The target is the BED-type domain-containing protein of Acanthoscelides obtectus, possibly just one domain of it.

Target sequence: MCLLCNKVLGNDAMKPSKLQDHLRRCHPDKTEKDLKYFQTRRHKEMMMLLISYLQTTHFSIQLDESTLPDNAALLLAFVRFIMNQEIYEELLFARTLITDTKGESIFHVLKDYFIQKAIPLSNIISVATDGAPAMVGRYRGFISYLKQNVSGVLAIH

Starting nanobody, numbered sequentially along the chain like the target: QVQLVESGGGLAKPGGSLRLSCVATGTIDRILLMGWYRQAPGKDRELVAEISMFDGEVYADSVKGRFTISRDDAKNAVYLQMSDLKSEDTAVYYCNIIIRYRVGGHRRLERYWGQGTRVTVSS

A model of the two together, with the target as the first chain:
């Protein structure tokens, strides 16, 4: 949504270059400083629209675990979805893994985020992870916990 | 180089409120996480609150319902609104951010810490 025009813009129109073109054409009195302000606010509005979309549609997730230079573990969660007949991938959230890096803990991190954003876990149709034991372990892996909570979810890797 | 500037610490009475602020300056591509940690005397540093890009929030159990984290991406800032302060909240509070850069076509993650701001809660 463009805050100046109060119009709903498509996902392609929400990209920085499209927003810049819109501002030049429809709001010629705005500067680059004003553009950064609208880009930042538009980005937040876009994520609110993404969350609303995930609440009502099916999508795929990808989980990556990274190690920070100080050896802390960081979980990255990406979503893949189709909108306007195009495939999108967005970083949904990042989270420091404070307690441990076990599959159950990773599952609860995901579940807590989904509860906070009111996204049903059942909207997940597939999940991609690495092959680490914390992810793919038969009884204590993240995928095991996810499958107990989401019927029919496909696991990749 | 990234620098974090913290403010808002100080002395409070039990039941009181403080608002911590932290602003990141320098070459900043994308901030993935912003947060607050604290370290009380004789204790390990612990997470107080952490906010993901797009406002996914997590809190330590000891502060849930009393503290609120928020971020302002236009200012590269993170805030901690502390309410109903208790003596056990006395600690040095550290701002923390995690940034993803692109360097020579490769992505890397860096963590930056503030210098700490003291919060003291006493009668």
């Amino acid at each position: 949504m463009c805050l100046l025009c109060n119009k709903v813009l498509g996902n392609d129109a929400m990209k920085p270059s499209k927003l810049q073109d819109h501002l030049r054409r429809c709001h010629p009195d705005k500067t680059e400083k004003d553009l950064k302000y609208f880009q930042t606010r538009r980005h937040k509005e876009m994520m609110m629209l993404l969350i609303s979309y995930l609440q009502t549609t099916h999508f795929s997730i990808q989980l990556d675990e990274s190690t920070l230079p100080d050896n802390a573990a960081l979980l990255l969660a990406f979503v893949r979805f189709i909108m306007n007949q195009e495939i999108y991938e967005e970083l949904l959230f990042a989270r420091t893994l404070i307690t441990d890096t076990k599959g159950e803990s990773i599952f609860h991190v995901l579940k807590d985020y989904f509860i906070q954003k009111a996204i049903p876990l059942s909207n997940i149709i597939s999940v991609a992870t690495d092959g680490a034991p914390a992810m793919v372990g038969r009884y204590r892996g993240f995928i095991s916990y996810l499958k107990q909570n989401v019927s029919g979810v496909l696991a990749i890797h | 180089q990234v620098q974090l500037v913290e403010s808002g610490g100080g002395l409070a009475k039990p039941g009181g409120s403080l608002r911590l602020s932290c602003v990141a300056t320098g070459t900043i591509d994308r901030i993935l996480l912003m947060g607050w940690y604290r370290q009380a005397p004789g204790k390990d540093r612990e997470l107080v609150a952490e906010i993901s890009m797009f406002d996914g929030e997590v809190y330590a159990d000891s502060v849930k319902g009393r503290f609120t984290i928020s971020r302002d991406d236009a200012k590269n800032a993170v805030y901690l609104q502390m309410s109903d302060l208790k003596s056990e909240d006395t600690a040095v509070y550290y701002c923390n951010i995690i940034i993803r850069y692109r360097v020579g076509g490769h992505r890397r993650l860096e963590r930056y810490w503030g210098q700490g701001t003291r919060v003291t809660v006493s009668s």

All structures and binding outcomes here are computed predictions, not measurements.

Q: The binder's L33, in CDR1, lies against the target's L74, A94 and R95, and its R111, in CDR3, forms a salt bridge with the target's D70. What happens with L33M and R111K together?

A: The pair ranks far worse than the starting sequence, which remains the parent. No reliable binding pose emerges. Both changes preserve the general chemistry, so exact shape or reach may matter, but either could be responsible.

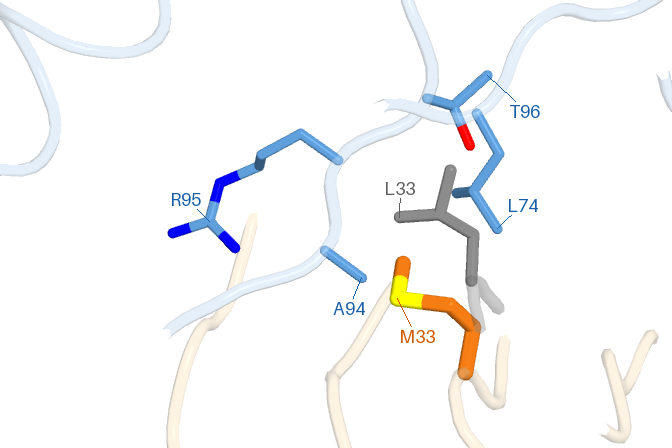
L33M is shown near target L74, A94, R95 and T96, with the old side chain gray, the new one orange and the target's residues blue. Each close-up shows one of several predicted models, with close polar atoms joined by dashes; only those that persist from model to model count as bonds in the text.

Q: The binder's F54, in CDR2, rests on the target's helical H43 and M47. What if F54W is combined with L33Y, replacing the leucine beside target L74, A94 and R95?

A: This step ranks far worse than the parent sequence and leaves the pose uncertain. Two larger aromatic side chains may crowd the interface, though their effects cannot be separated.

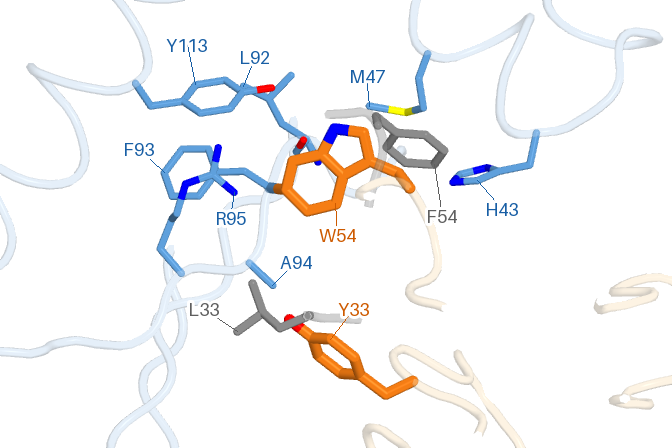
F54W and L33Y are shown with target H43, M47, A94, R95 and nearby residues.

Q: The binder's V58, in CDR2, touches the target's R95. How does V58A fare?

A: It ranks better and becomes the parent sequence. A58 still touches R95, and binder F54 gains contact with target I51. Hydrogen bonds involving the backbone are lost from binder E50 and G56 to R95, and from binder S52 to target A94. The smaller side chain may let CDR2 settle differently, although the contacts alone do not explain the gain.

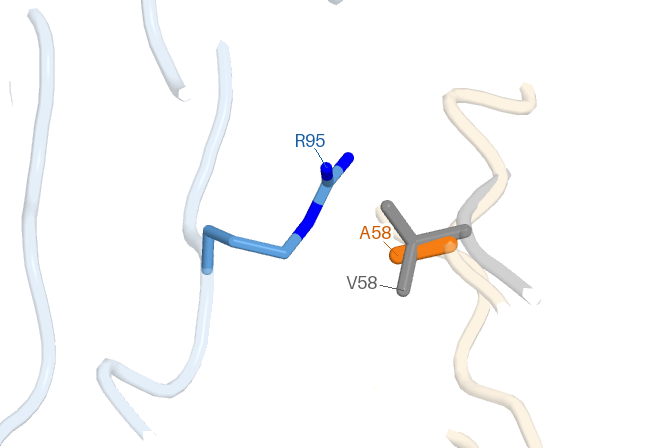
V58A is shown beside target R95.

Q: The binder's S52, in CDR2, now sits against A94 on a target strand. What does S52F do?

A: The change ranks worse and is dropped. F52 spreads over target L91, L92, F93 and A94, and binder D55 gains a salt bridge with target K117. However, binder L33 loses target L74, and binder M53 leaves L91 and L92 for H43. The ring probably makes its contacts by displacing its neighbours.

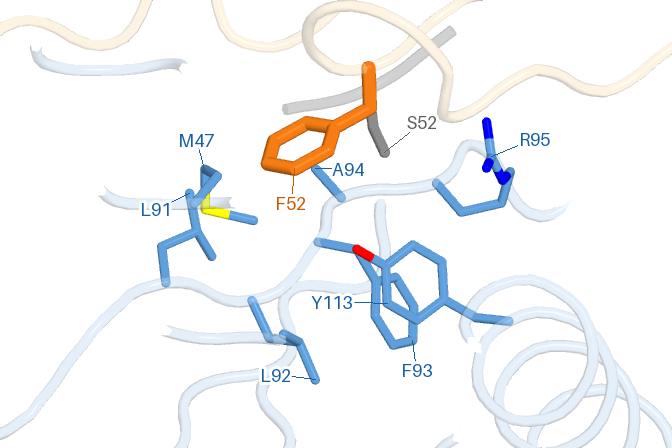
S52F is shown with target L91, L92, F93, A94 and nearby residues.

Q: The binder's E50, in CDR2, forms a salt bridge with target R95 and hydrogen bonds with T96, including its backbone. How does E50D do alongside L33M, at the contact with target L74, A94 and R95?

A: Together they rank far worse, with no dependable pose. Aspartate keeps the charge but may be too short to reach both partners. L33M has now appeared in two unfavorable pairs, so it is also a suspect.

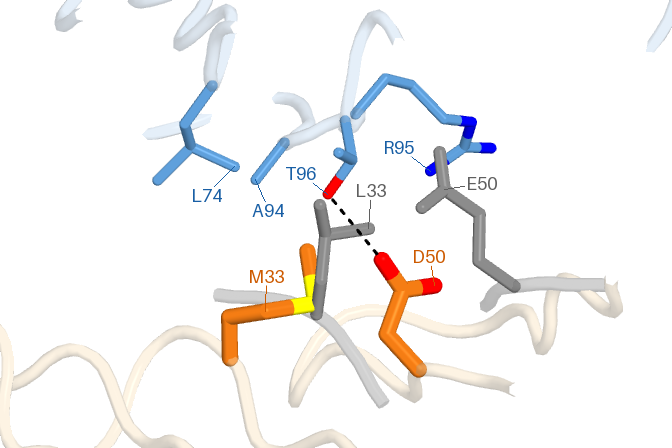
L33M and E50D are shown near target L74, A94, R95 and T96.

Q: The binder's R111 pairs with D70 in a target loop. What follows from R111A alone?

A: The design ranks far worse, and the prediction cannot place it with confidence. Alanine has neither the charge nor the length to reach D70, which suggests that the salt bridge helps anchor CDR3.

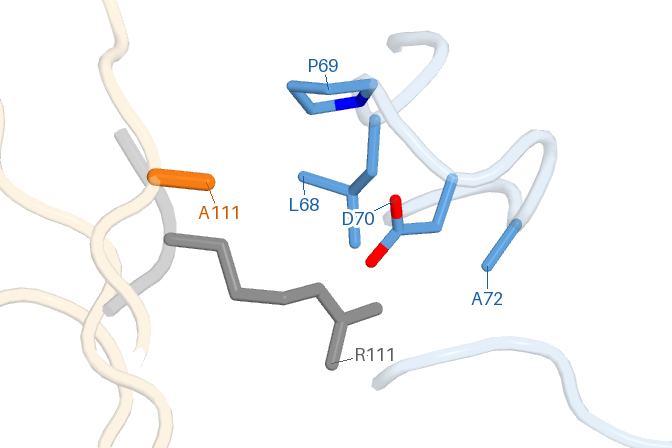
R111A is shown near target L68, P69, D70 and A72.

Q: The binder's F54 contacts target M47, L50, I51 and L92, and its backbone hydrogen-bonds to K117. Binder L33 still meets target L74, A94 and R95. What about L33I with F54T?

A: This combination ranks better, and both changes enter the parent sequence. I33 keeps A94 and R95, while binder L109 picks up L74. T54 retains M47, L92 and the bond to K117, and adds hydrogen bonds to target Y113 and the backbone of L92. A small hydroxyl-bearing side chain plausibly suits these polar groups, but neither change is tested alone.

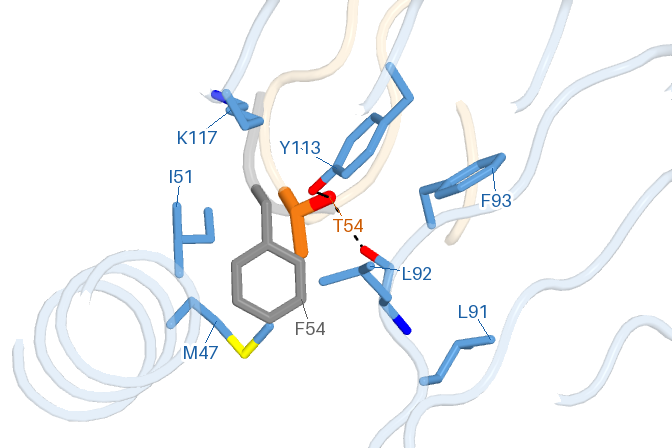
F54T is shown with target M47, L92, Y113, K117 and nearby residues.

Q: The binder's I33 lies against target A94 and R95, and its R111 remains paired with target D70. Where do I33V and R111Y leave the design?

A: They rank far worse than the parent sequence, and no convincing pose is found. Tyrosine cannot form the salt bridge, so the result fits that of R111A, though the shorter valine may contribute.

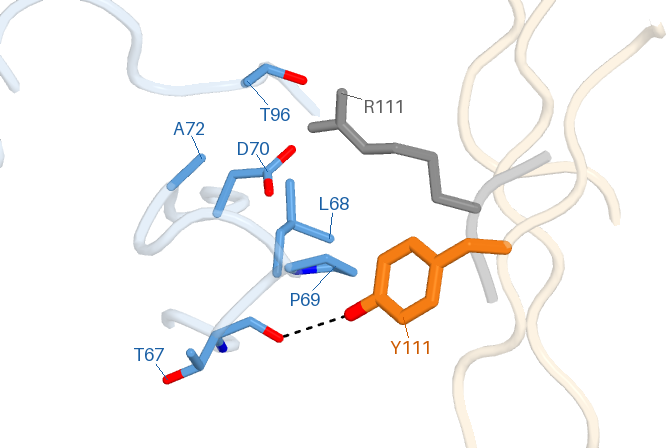
R111Y is shown near target L68, P69, D70 and surrounding residues.

Q: The binder's S52 now only grazes target F93, A94 and Y113. What is the effect of S52L?

A: Leucine ranks far worse, leaving the binding position unresolved. Together with S52F, this suggests that light contact here does not mean there is room for a bulky hydrophobic group.

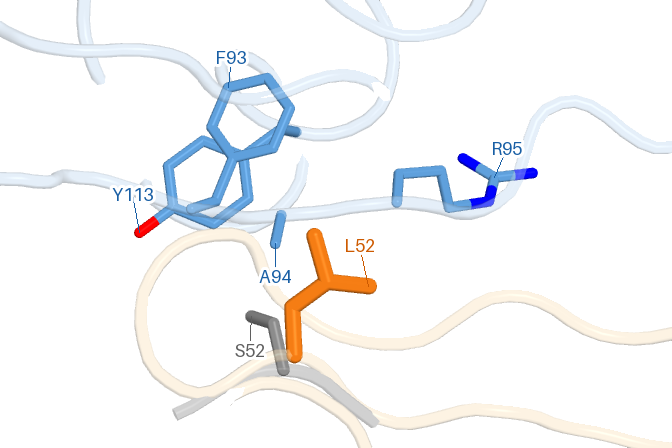
S52L is shown near target F93, A94, R95 and Y113, with the variant laid onto the earlier design's pose.

Q: The binder's G56, in CDR2, makes only faint contact with Y113, Q116 and K117 on a target helix. How does G56E compare?

A: It ranks far worse. E56 reaches Y113, and small gains appear elsewhere, but binder T54 loses its hydrogen bonds to Y113 and K117, and binder E50 loses its salt bridge with target R95. The loop may need glycine's small size or backbone freedom to keep these groups aligned.

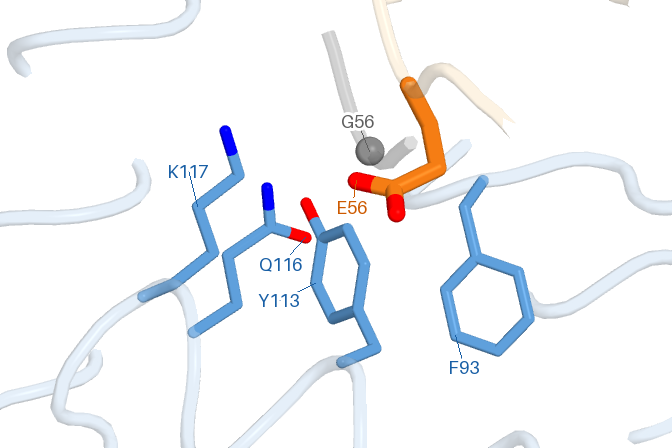
G56E is shown with target F93, Y113, Q116 and K117.

Q: The binder's I98, in CDR3, nestles against the target's L68 and L74. What comes of I98L?

A: Despite the chemical similarity, it ranks far worse. L98 touches the same two leucines, but binder L109 loses L74, while binder T54 gains contact with target Y113. Isoleucine's branching may hold the hydrophobic cluster together better, although these modest shifts hardly explain so large a drop.

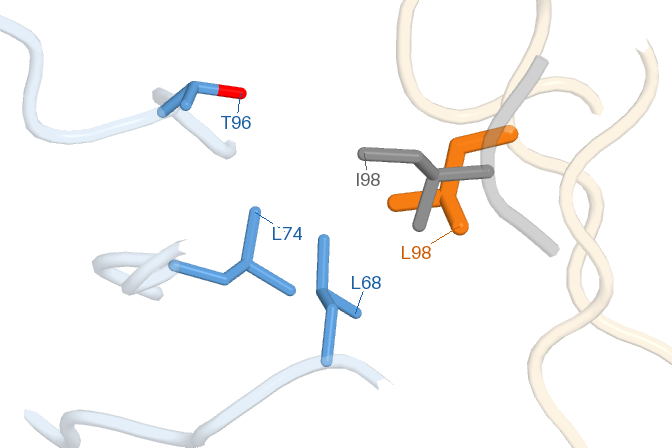
I98L is shown with target L68, L74 and T96.

Q: The binder's E50 bonds with target R95 and T96, while its G56 skims target Y113, Q116 and K117. What happens with E50H and G56L?

A: The result ranks far worse and has no trustworthy pose. Histidine removes the negative charge facing R95, and leucine adds bulk where glutamate was already unfavorable. Either could account for the outcome.

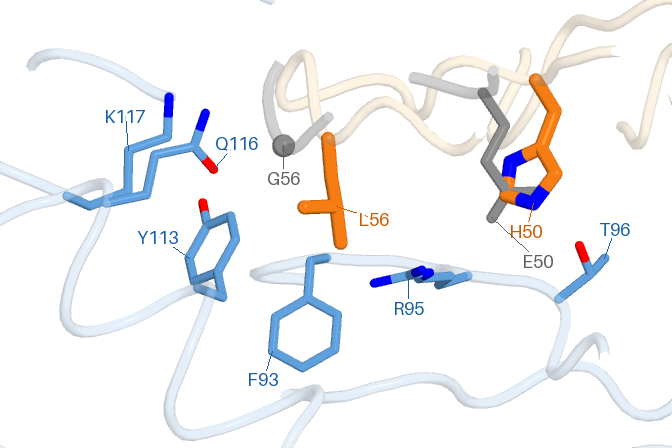
E50H and G56L are shown near target R95, T96, Y113, Q116 and surrounding residues.

Q: With binder E50 still engaging target R95 and T96, and binder S52 lightly brushing target F93, A94 and Y113, how do E50Q and S52I fare?

A: This pair ranks far worse, and the nanobody adopts a different pose. Q50 makes no consistent contact with the target, while I52 touches A94. The lost charge and the added hydrophobic bulk are both plausible causes.

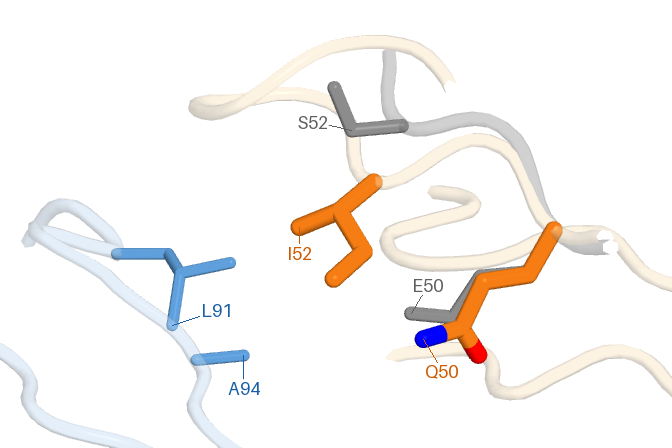
E50Q and S52I are shown near target L91 and A94, with the old binder laid onto the new pose.

Q: The binder's R111 both touches target D70 and pairs with its charge. What does R111I bring?

A: This step ranks far worse than the parent sequence. I111 contacts target P69 instead, and binder T54 and D73 gain contacts with target Y113 and T40, respectively. These apparently cannot make up for the missing salt bridge.

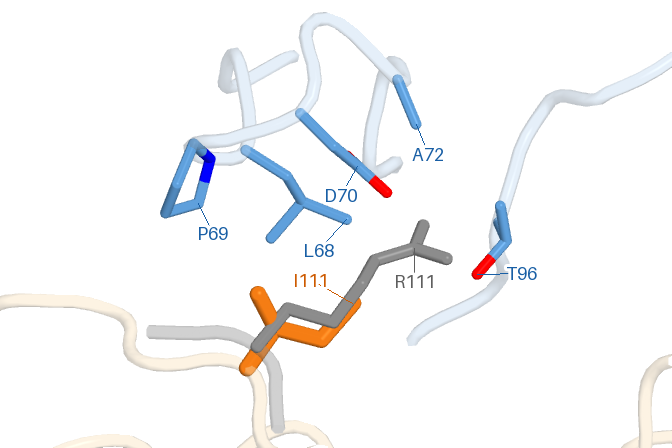
R111I is shown with target L68, P69, D70, A72 and T96.

Q: The binder's E57, in CDR2, hydrogen-bonds through its backbone to target Q116, and its S52 is just within reach of target F93, A94 and Y113. What about S52D with E57T?

A: The pair ranks better and is kept. D52 lies against F93 and hydrogen-bonds to the backbone of A94, T57 preserves the bond to Q116, and binder M53 gains contact with A94. A short polar side chain may suit the strand's backbone better than the hydrophobic ones tried at 52, but the credit could also belong to E57T.

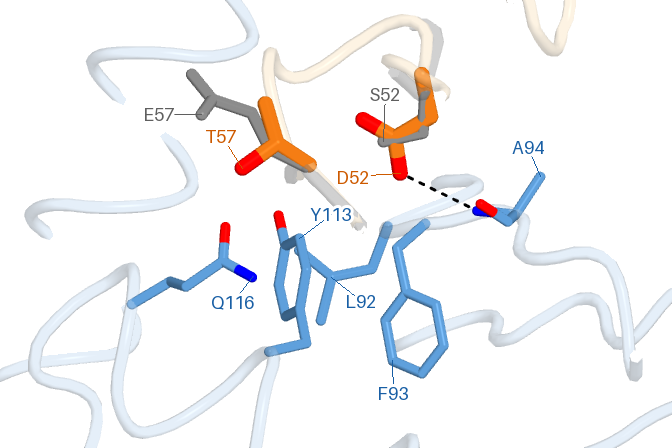
S52D and E57T are shown with target L92, F93, A94, Y113 and Q116.

This is the best design overall, carrying L33I, S52D, F54T, E57T and V58A. It ranks far better than the start, and its interface is predicted with confidence.

Final sequence: QVQLVESGGGLAKPGGSLRLSCVATGTIDRILIMGWYRQAPGKDRELVAEIDMTDGTAYADSVKGRFTISRDDAKNAVYLQMSDLKSEDTAVYYCNIIIRYRVGGHRRLERYWGQGTRVTVSS

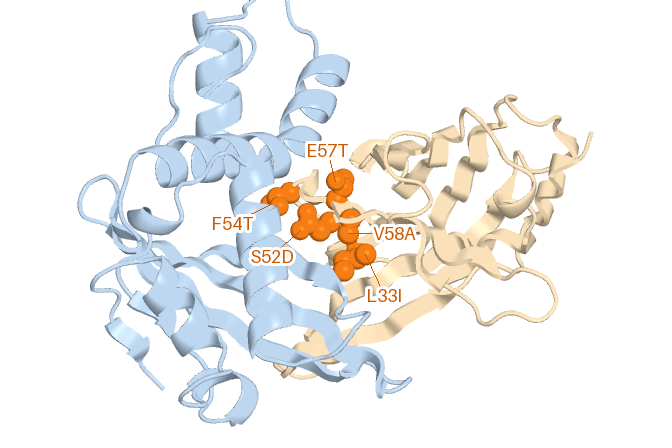
The whole final complex is shown with the target pale blue, the binder pale orange and the side chains that differ from the start as orange spheres.

Against this target, the predictions favor a CDR2 that meets the stretch from L91 to T96, and the helix bearing Y113, Q116 and K117, with mostly compact, polar side chains. On the binder, that means aspartate at 52, threonine at 54 and 57, glycine at 56 and alanine at 58, with M53 supplying hydrophobic contact. Glutamate at 50 hydrogen-bonds to target T96 and lies against R95, although their salt bridge is absent from the final model. Isoleucine at 33 covers target A94 and R95. The preferences at 33, 50, 54 and 57, and for aspartate at 52, rest on paired changes and are less certain.

Elsewhere, the predictions favor binder I98 and L109 over the target's L68 and L74, binder L47 against the target's own I98, and arginine at binder position 111 facing target D70. They disfavor bulky hydrophobic residues at 52, replacing G56, swapping isoleucine for leucine at 98, and losing the positive charge at 111.